# Side-chain swaps in a nanobody against a BTB domain-containing protein

The target is a BTB domain-containing protein: MDAEVFKTLLQFIYTDSLPLVEEATTAEKLLFAADRYRLDKLKLACEEALCRHVSMDSVVVTLVLAERHSCPVLRGACMRFLSSPGNLEAVVASDGFDLLKTGSPSALLQLVVNKVMRQEQ

The starting nanobody, numbered sequentially along the chain rather than by an antibody scheme: QVQLQESGGGLVQAGGSLRLSCAASGTRVSYTSMGWYRQAPGKQREWVAGIHGLGTIDYADFVKGRFTISRDNAKNTVFLQMNSLKPEDTAVYYCNRVRWRRKEPYGPWGKGTQVTVSS

Predicted structure:
Amino acid sequence: MDAEVFKTLLQFIYTDSLPLVEEATTAEKLLFAADRYRLDKLKLACEEALCRHVSMDSVVVTLVLAERHSCPVLRGACMRFLSSPGNLEAVVASDGFDLLKTGSPSALLQLVVNKVMRQEQ
Amino acid sequence: QVQLQESGGGLVQAGGSLRLSCAASGTRVSYTSMGWYRQAPGKQREWVAGIHGLGTIDYADFVKGRFTISRDNAKNTVFLQMNSLKPEDTAVYYCNRVRWRRKEPYGPWGKGTQVTVSS
Repeated sequence: MDAEVFKTLLQFIYTDSLPLVEEATTAEKLLFAADRYRLDKLKLACEEALCRHVSMDSVVVTLVLAERHSCPVLRGACMRFLSSPGNLEAVVASDGFDLLKTGSPSALLQLVVNKVMRQEQ
Repeated sequence: QVQLQESGGGLVQAGGSLRLSCAASGTRVSYTSMGWYRQAPGKQREWVAGIHGLGTIDYADFVKGRFTISRDNAKNTVFLQMNSLKPEDTAVYYCNRVRWRRKEPYGPWGKGTQVTVSS
């Protein structure tokens, strides 16, 4: 475990004070630790921090991470991002399609079904 | 803009080891598939090893058991540990982002790093 992450984890455990987490790599590491040790408040704080970093570059890997660690708030943010006009098409046209198909096939199916139903209206 | 800087090459005797580094800027190595290619004089660039954005690793048959790819997301860097080097490993080594299915590079190339293995 990264020493800075471990220090932040201990600080939360002893003080019950949520850390300020601004950087995406730090938030990911802390999310893994919070999930492993079932620290629900810290896990949610890390999810919220990662929601602020959802972008075209990050959305697929972030969605896969959210599903692997049962992060519904973060998953929802990724799904909303991908539902925005043009975003799913851009991911499908990129290396992100393989990542999405491999890592979150059910989410991909849901996005495609939702898009098709919207177009038929 | 994506920039890739390869380093760690050099001259080594057969059987020796080198560790190559690929430092990236303008992209996150954790968000994409990354790979190493090499080009010997008079030959086409060829696939060496890669790491999928979700963590799966692939090695070309000719490097089986001798090379290890890894990445450090905090340093935004991909590594190639090269052991048991042979004279036929002599080449310029390049990293790039990878369209994983066909192991095709995409985006700009760096300058590469020269690996020379003497008998």

All structures and binding outcomes here are computed predictions, not measurements.

## The binder's three loops

The first candidate is Arg28→His + Gly53→Pro + Arg99→Tyr, a swap in each of the binder's loops, CDR1, CDR2 and CDR3. The starting design has no reliable placement on the target, so the old residues have no assignable partners. The candidate ranks worse, leaving the start as the current lead. Its placement is also uncertain, and contacts cannot explain the loss.

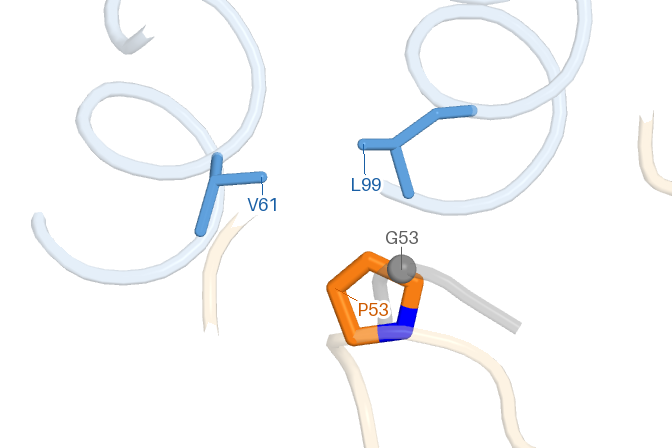
Gly53→Pro near target Val61 and Leu99, with the old side chain in gray, the new one in orange and target residues in blue. The close-ups each come from a single predicted structure, whose polar contacts are dashed; some don't hold up in repeat predictions, and the text doesn't count them.

His52→Arg puts a longer, positively charged side chain at a CDR2 position with no known partners. It is predicted to bind more weakly. No dependable contacts show why, but this time a single swap is responsible.

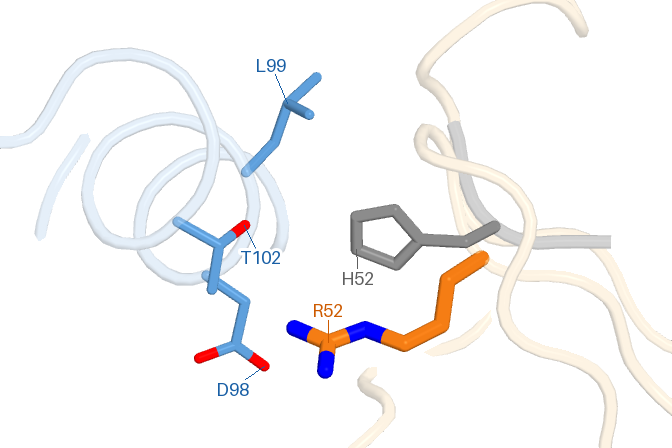
His52→Arg with target Asp98, Leu99 and Thr102.

Thr32→His + His52→Arg + Leu54→Phe combines that arginine with new rings in CDR1 and CDR2. This is a poorer predicted binder, still without a settled position. The arginine may be to blame, since it is unfavorable alone.

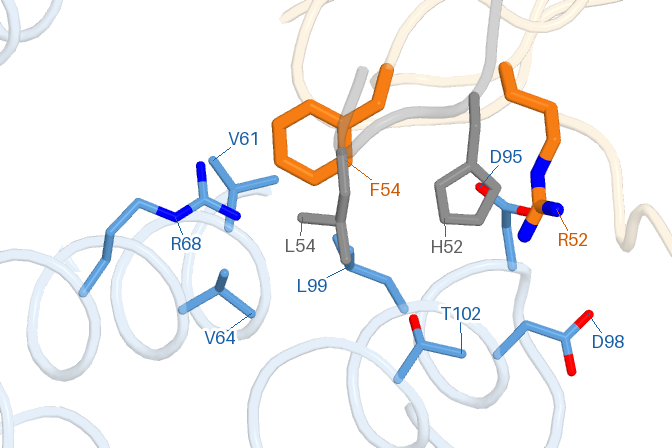
Leu54→Phe and His52→Arg among target Val61, Val64, Asp98 and Leu99.

Ser33→Asp + Leu54→Val + Val98→Leu adds an acid and resizes two hydrophobic side chains, again where the old contacts are unknown. It ranks worse, and its structure is too uncertain to suggest a cause.

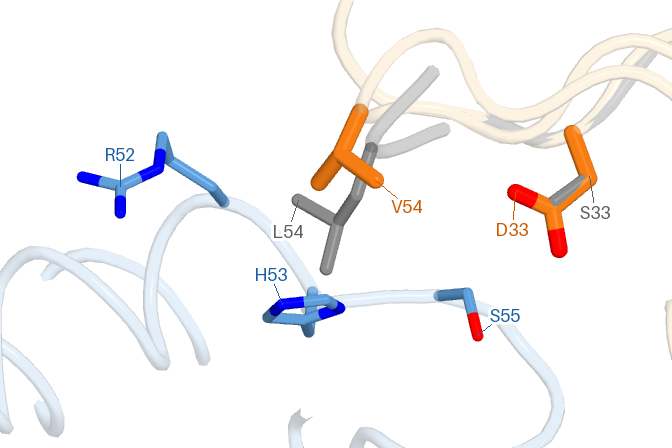
Leu54→Val and Ser33→Asp near target Arg52, His53 and Ser55, with the old binder laid onto the new pose.

Arg101→Lys keeps the positive charge at a CDR3 position with no established partner, but makes the charged group smaller. It ranks better and becomes the current lead. The binder can now be placed on the target, although its new lysine makes no consistent contact, so the gain is unexplained.

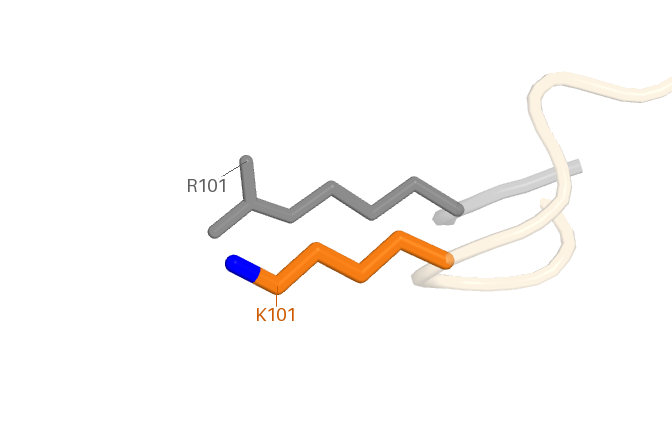
Arg101→Lys, with no target residue close enough to draw.

## CDR1 and CDR2 at the target surface

Next comes Arg28→His + Thr32→His + Leu54→Phe. In the current lead, binder Arg28 has no regular partner, Thr32 grazes target Asp95, and Leu54 rests on target Val64, Leu99 and Thr102. The candidate is predicted to bind far more tightly, and all three swaps are carried forward.

The backbone of binder His28 hydrogen-bonds to target Asp57. Binder His32 hydrogen-bonds to target Asp57 and Asp95 and lies against the latter, while Phe54 covers target Val61, Val64, Leu99 and Gly103. Elsewhere, binder Thr27 gains a hydrogen bond to target Asp57, and binder Arg99 bonds to the backbone of target Ala93 and leans on Asp95. Binder His52 loses its hydrogen bond to target Asp98.

Histidine plausibly suits the acidic patch as a hydrogen-bond donor, and phenylalanine the hydrophobic patch as a broad nonpolar surface, but no swap can be credited alone. His32 and Phe54 also appear in the earlier, poorer candidate with binder Arg52, which shows how a combination can hide potentially useful swaps.

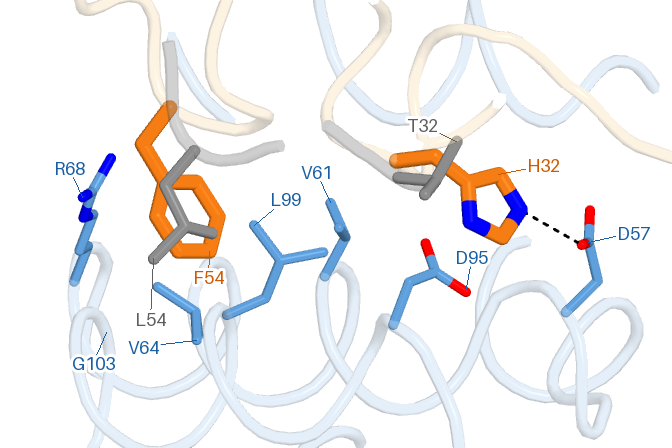
Leu54→Phe and Thr32→His with target Asp57, Val61, Val64, Asp95 and Leu99.

His28→Lys + Phe54→Asp + Lys101→Arg changes the ring on the hydrophobic patch, along with residues whose backbones bond to target Asp57 and Asp98, respectively. It ranks far worse and has no trustworthy placement. A likely cause is the aspartate, since burying a charge against valine and leucine strips away its water without offering a polar partner.

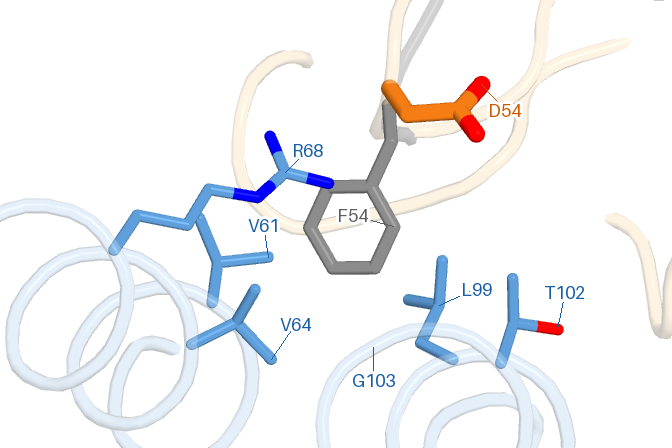
Phe54→Asp, laid onto the earlier design's pose, near target Val61, Val64, Arg68 and Leu99.

## Binder Tyr31 and its surroundings

In Tyr31→Leu + Gly53→Phe + Tyr106→Phe, the outgoing Tyr31 sits against target Asp57, Ser58 and Val61, Gly53 brushes target Leu99, and Tyr106 lies on target Ser94 and Asp95. The result is a far poorer predicted binder with no clear pose. Leucine may cover less surface than the tyrosine ring, and phenylalanine may not fit in the space of a glycine.

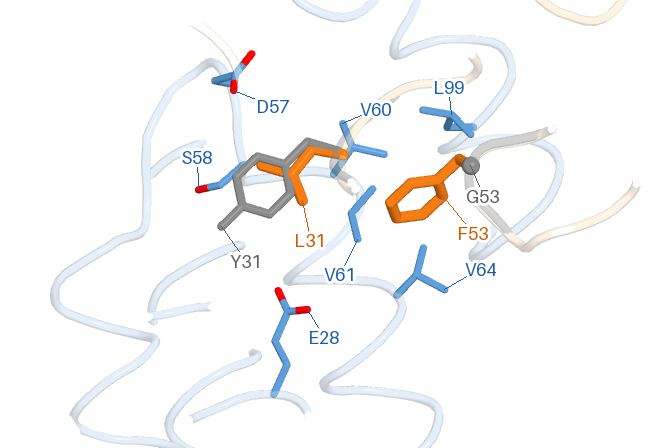
Tyr31→Leu and Gly53→Phe, overlaid on the earlier pose, with target Asp57, Ser58, Val61 and Leu99.

Thr27→Gly + His28→Tyr + Tyr31→Val alters CDR1 residues that all touch target Asp57. It is predicted to bind far more weakly, and its contacts cannot be assigned. Glycine removes the threonine hydroxyl and valine lacks tyrosine's reach, so the loop probably loses its hold around that aspartate.

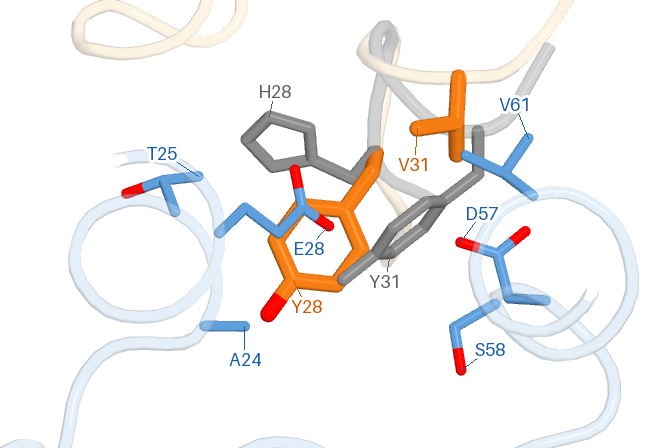
Tyr31→Val and His28→Tyr, overlaid on the earlier pose, with target Thr25, Glu28, Asp57 and Val61.

Ser30→Lys + Tyr31→Thr + Arg99→Val replaces a serine that skims target Val61, the same tyrosine, and the arginine that reaches target Ala93 and Asp95. It ranks far worse, with no dependable pose. Short, branched side chains may fail to span the gaps at binder positions 31 and 99, though their effects cannot be separated.

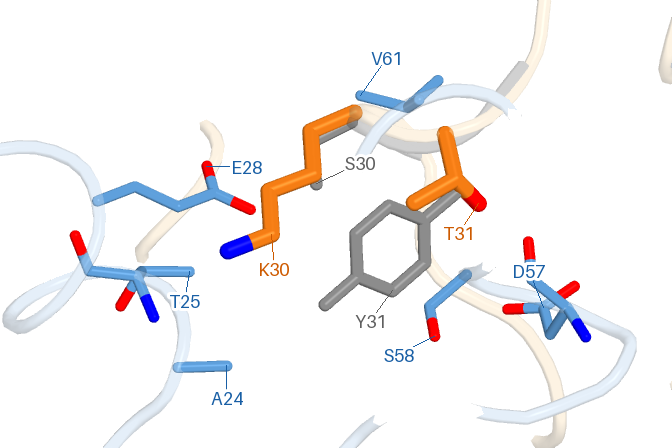
Tyr31→Thr and Ser30→Lys, overlaid on the earlier pose, with target Glu28, Asp57, Ser58 and Val61.

## The flanks at target Asp95 and Glu28

Phe54→Ile + Arg99→Tyr + Tyr106→Lys exchanges the ring on the hydrophobic patch and the CDR3 side chains lying against target Asp95. This is a far poorer predicted binder, and its position on the target is unresolved. Disturbing the packing of two loops together is a plausible cause.

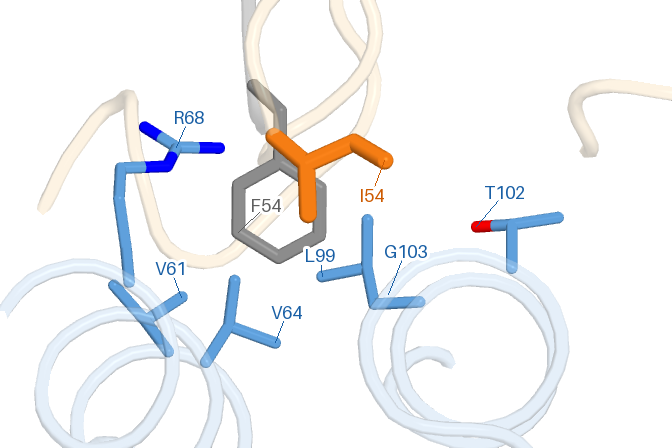
Phe54→Ile with target Val61, Val64, Leu99 and Thr102.

Ser30→Arg lengthens a CDR1 residue that only just reaches target Val61. It ranks about the same, so the current lead stays. The arginine forms a hydrogen bond to target Thr25 and a salt bridge with target Glu28. These may merely repay the cost of ordering a flexible side chain and displacing water from the charges: new contacts need not improve a prediction.

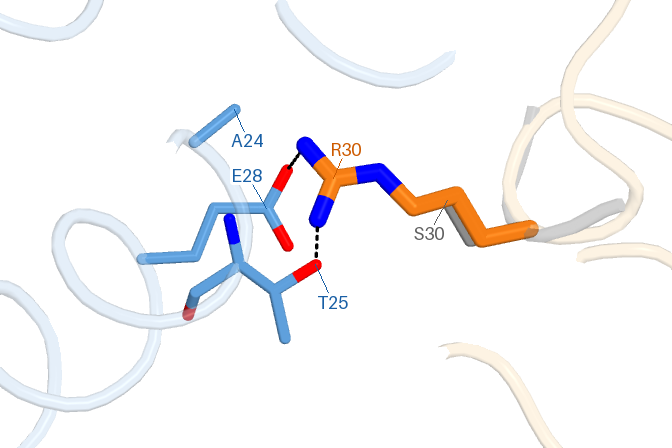
Ser30→Arg beside target Ala24, Thr25 and Glu28.

His32→Arg + Phe54→Leu + Tyr106→Ser changes the histidine linking target Asp57 and Asp95, the ring on the hydrophobic patch, and the tyrosine over target Ser94 and Asp95. It is predicted to bind far more weakly and cannot be placed with confidence. Arginine complements the acids in charge but may be too long for this site, while the other swaps remove aromatic surface.

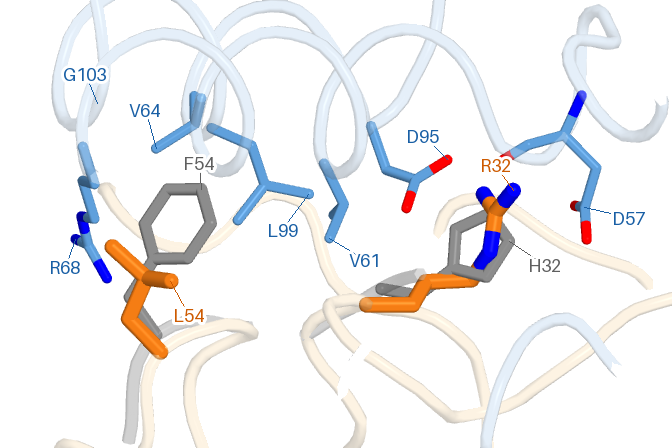
Phe54→Leu and His32→Arg, overlaid on the earlier pose, with target Asp57, Val64, Asp95 and Leu99.

Arg99→Tyr now comes alone, replacing the side chain that bonds to the backbone of target Ala93 and rests on Asp95. It ranks far worse. Tyrosine still lies against target Asp95, but the bond to Ala93 is gone. The backbone bonds from binder His28 to target Asp57 and from binder Trp100 to target Asp98 also disappear, although binder His52 regains its bond to Asp98.

Arginine's long reach and hydrogen-bonding tip thus seem to help seat the whole binder. This swap could also account for much of the loss in the combination with Ile54 and Lys106.

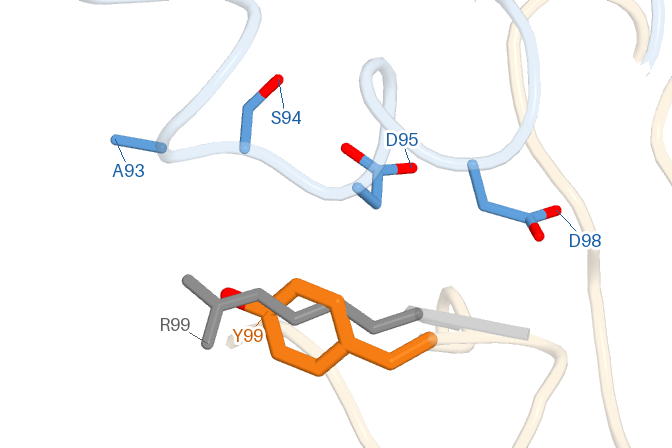
Arg99→Tyr with target Ala93, Ser94, Asp95 and Asp98.

## Around target Val61 and Leu99

His28→Ser + Gly53→Tyr + Tyr106→Arg alters the residue whose backbone bonds to target Asp57, the glycine beside target Leu99, and the ring on target Ser94 and Asp95. The candidate is a far poorer predicted binder with no settled placement. As with phenylalanine earlier, a large ring at binder position 53 may crowd the interface, but both candidates also change binder Tyr106.

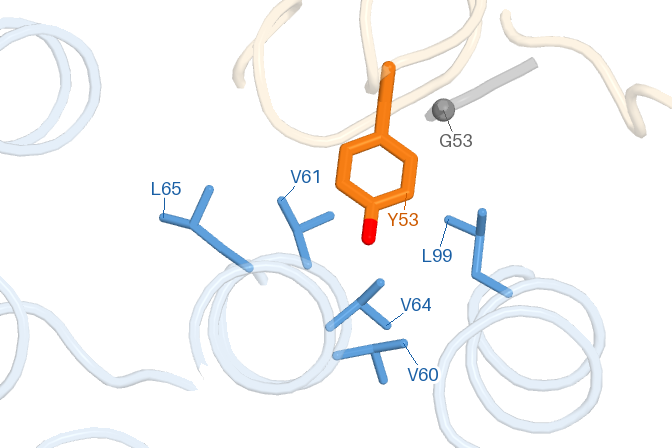
Gly53→Tyr among target Val60, Val61, Val64, Leu65 and Leu99.

Tyr31→Arg + Arg97→Leu + Arg99→Gly replaces the tyrosine on target Asp57, Ser58 and Val61, an arginine in light contact with target Asp95, and the arginine bonded to target Ala93. It ranks far worse and yields no reliable contacts. Losing binder Arg99 is a likely contributor, given the single swap at that position.

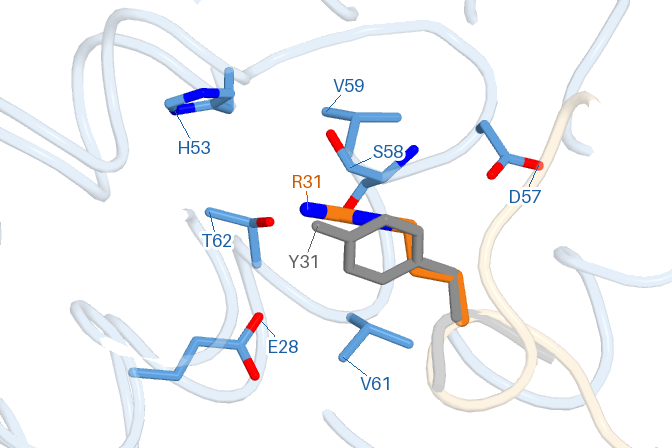
Tyr31→Arg, overlaid on the earlier pose, with target Glu28, Asp57, Ser58 and Val61.

His28→Arg + His52→Asn + Phe54→Leu restores the starting residues at positions facing target Asp57 and the hydrophobic patch, and replaces a histidine resting on target Leu99. It is predicted to bind more weakly. Binder Arg28 bonds to target Thr25 instead of Asp57, Asn52 only grazes target Leu99, and Leu54 meets target Val64, Arg68 and Leu99. Neither binder position 54 nor Tyr31 now packs against target Val61, so thinner hydrophobic coverage may contribute to the loss.

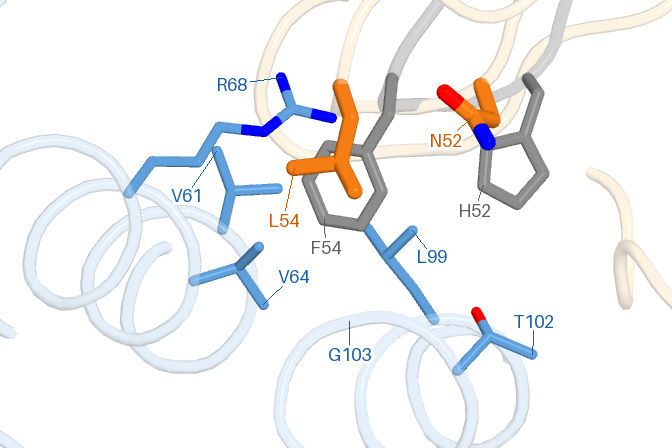
Phe54→Leu and His52→Asn with target Val61, Val64, Arg68 and Leu99.

Ser30→Arg + Gly53→Pro + Thr56→Asp changes residues with little contact: the serine skims target Val61, the glycine brushes target Leu99, and the threonine has no lasting partner. It ranks better and becomes the current lead.

Binder Arg30 forms a salt bridge with target Glu28, Pro53 settles against target Val61, and Asp56 makes no regular contact. Binder Phe54 shifts its packing from target Val61 to Leu65, and binder His32 from target Asp95 to Asp57. Proline may add compact hydrophobic surface while stiffening CDR2, an appealing explanation because Ser30→Arg alone is neutral. However, proline is never tested alone, and it also appears in the poorer first candidate alongside Arg99→Tyr, so the gain belongs to the combination.

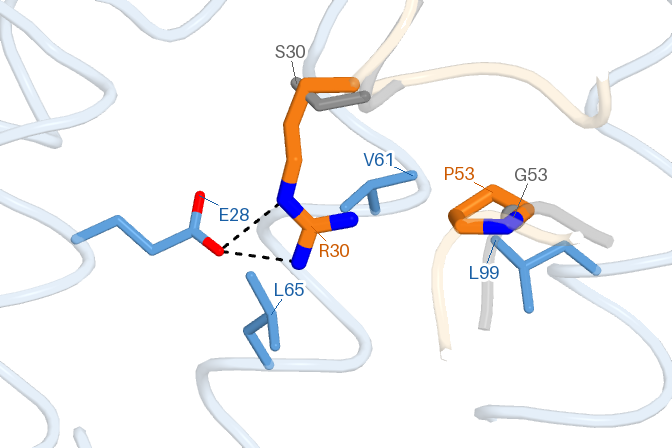
Ser30→Arg and Gly53→Pro with target Glu28, Val61, Leu65 and Leu99.

## The whole interface

The best design overall carries Arg28→His + Ser30→Arg + Thr32→His + Gly53→Pro + Leu54→Phe + Thr56→Asp + Arg101→Lys. It ranks far better than the start, and its interface is predicted with confidence.

Its sequence is: QVQLQESGGGLVQAGGSLRLSCAASGTHVRYHSMGWYRQAPGKQREWVAGIHPFGDIDYADFVKGRFTISRDNAKNTVFLQMNSLKPEDTAVYYCNRVRWKRKEPYGPWGKGTQVTVSS

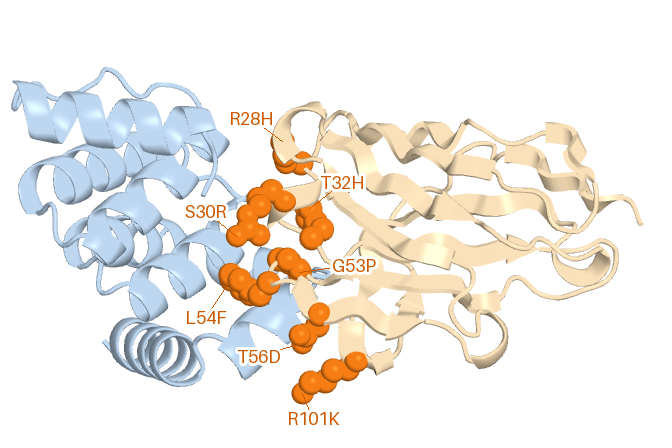
The whole final complex, with the target in pale blue, the binder in pale orange and side chains that differ from the start as orange spheres.

At target Asp57 and Asp95, the predictions favor well-placed hydrogen-bond donors: binder Thr27, His32 and the backbone of His28. They also favor keeping the tyrosines alongside, binder Tyr31 over target Asp57, Ser58 and Val61, and binder Tyr106 over target Ser94 and Asp95, although these are only ever changed in combinations.

On the hydrophobic patch of target Val61, Val64, Leu65 and Leu99, the favored pairing is a compact residue at binder position 53 and an aromatic one at 54, here proline and phenylalanine. In CDR3, the clearest single-swap evidence supports keeping Arg99, which reaches the backbone of target Ala93. Binder Trp100 and Lys101 hold target Asp98 through their backbones, though that lysine sits near the like charge of the target's own Lys101. The salt bridge from binder Arg30 is tolerated but brings no predicted gain alone.

The predictions argue directly against tyrosine at binder position 99 and, in the starting design, arginine at 52. With less certainty, they argue against large rings at 53, an acid or a smaller aliphatic side chain at 54, arginine at 32, and giving up either Tyr31 or Tyr106.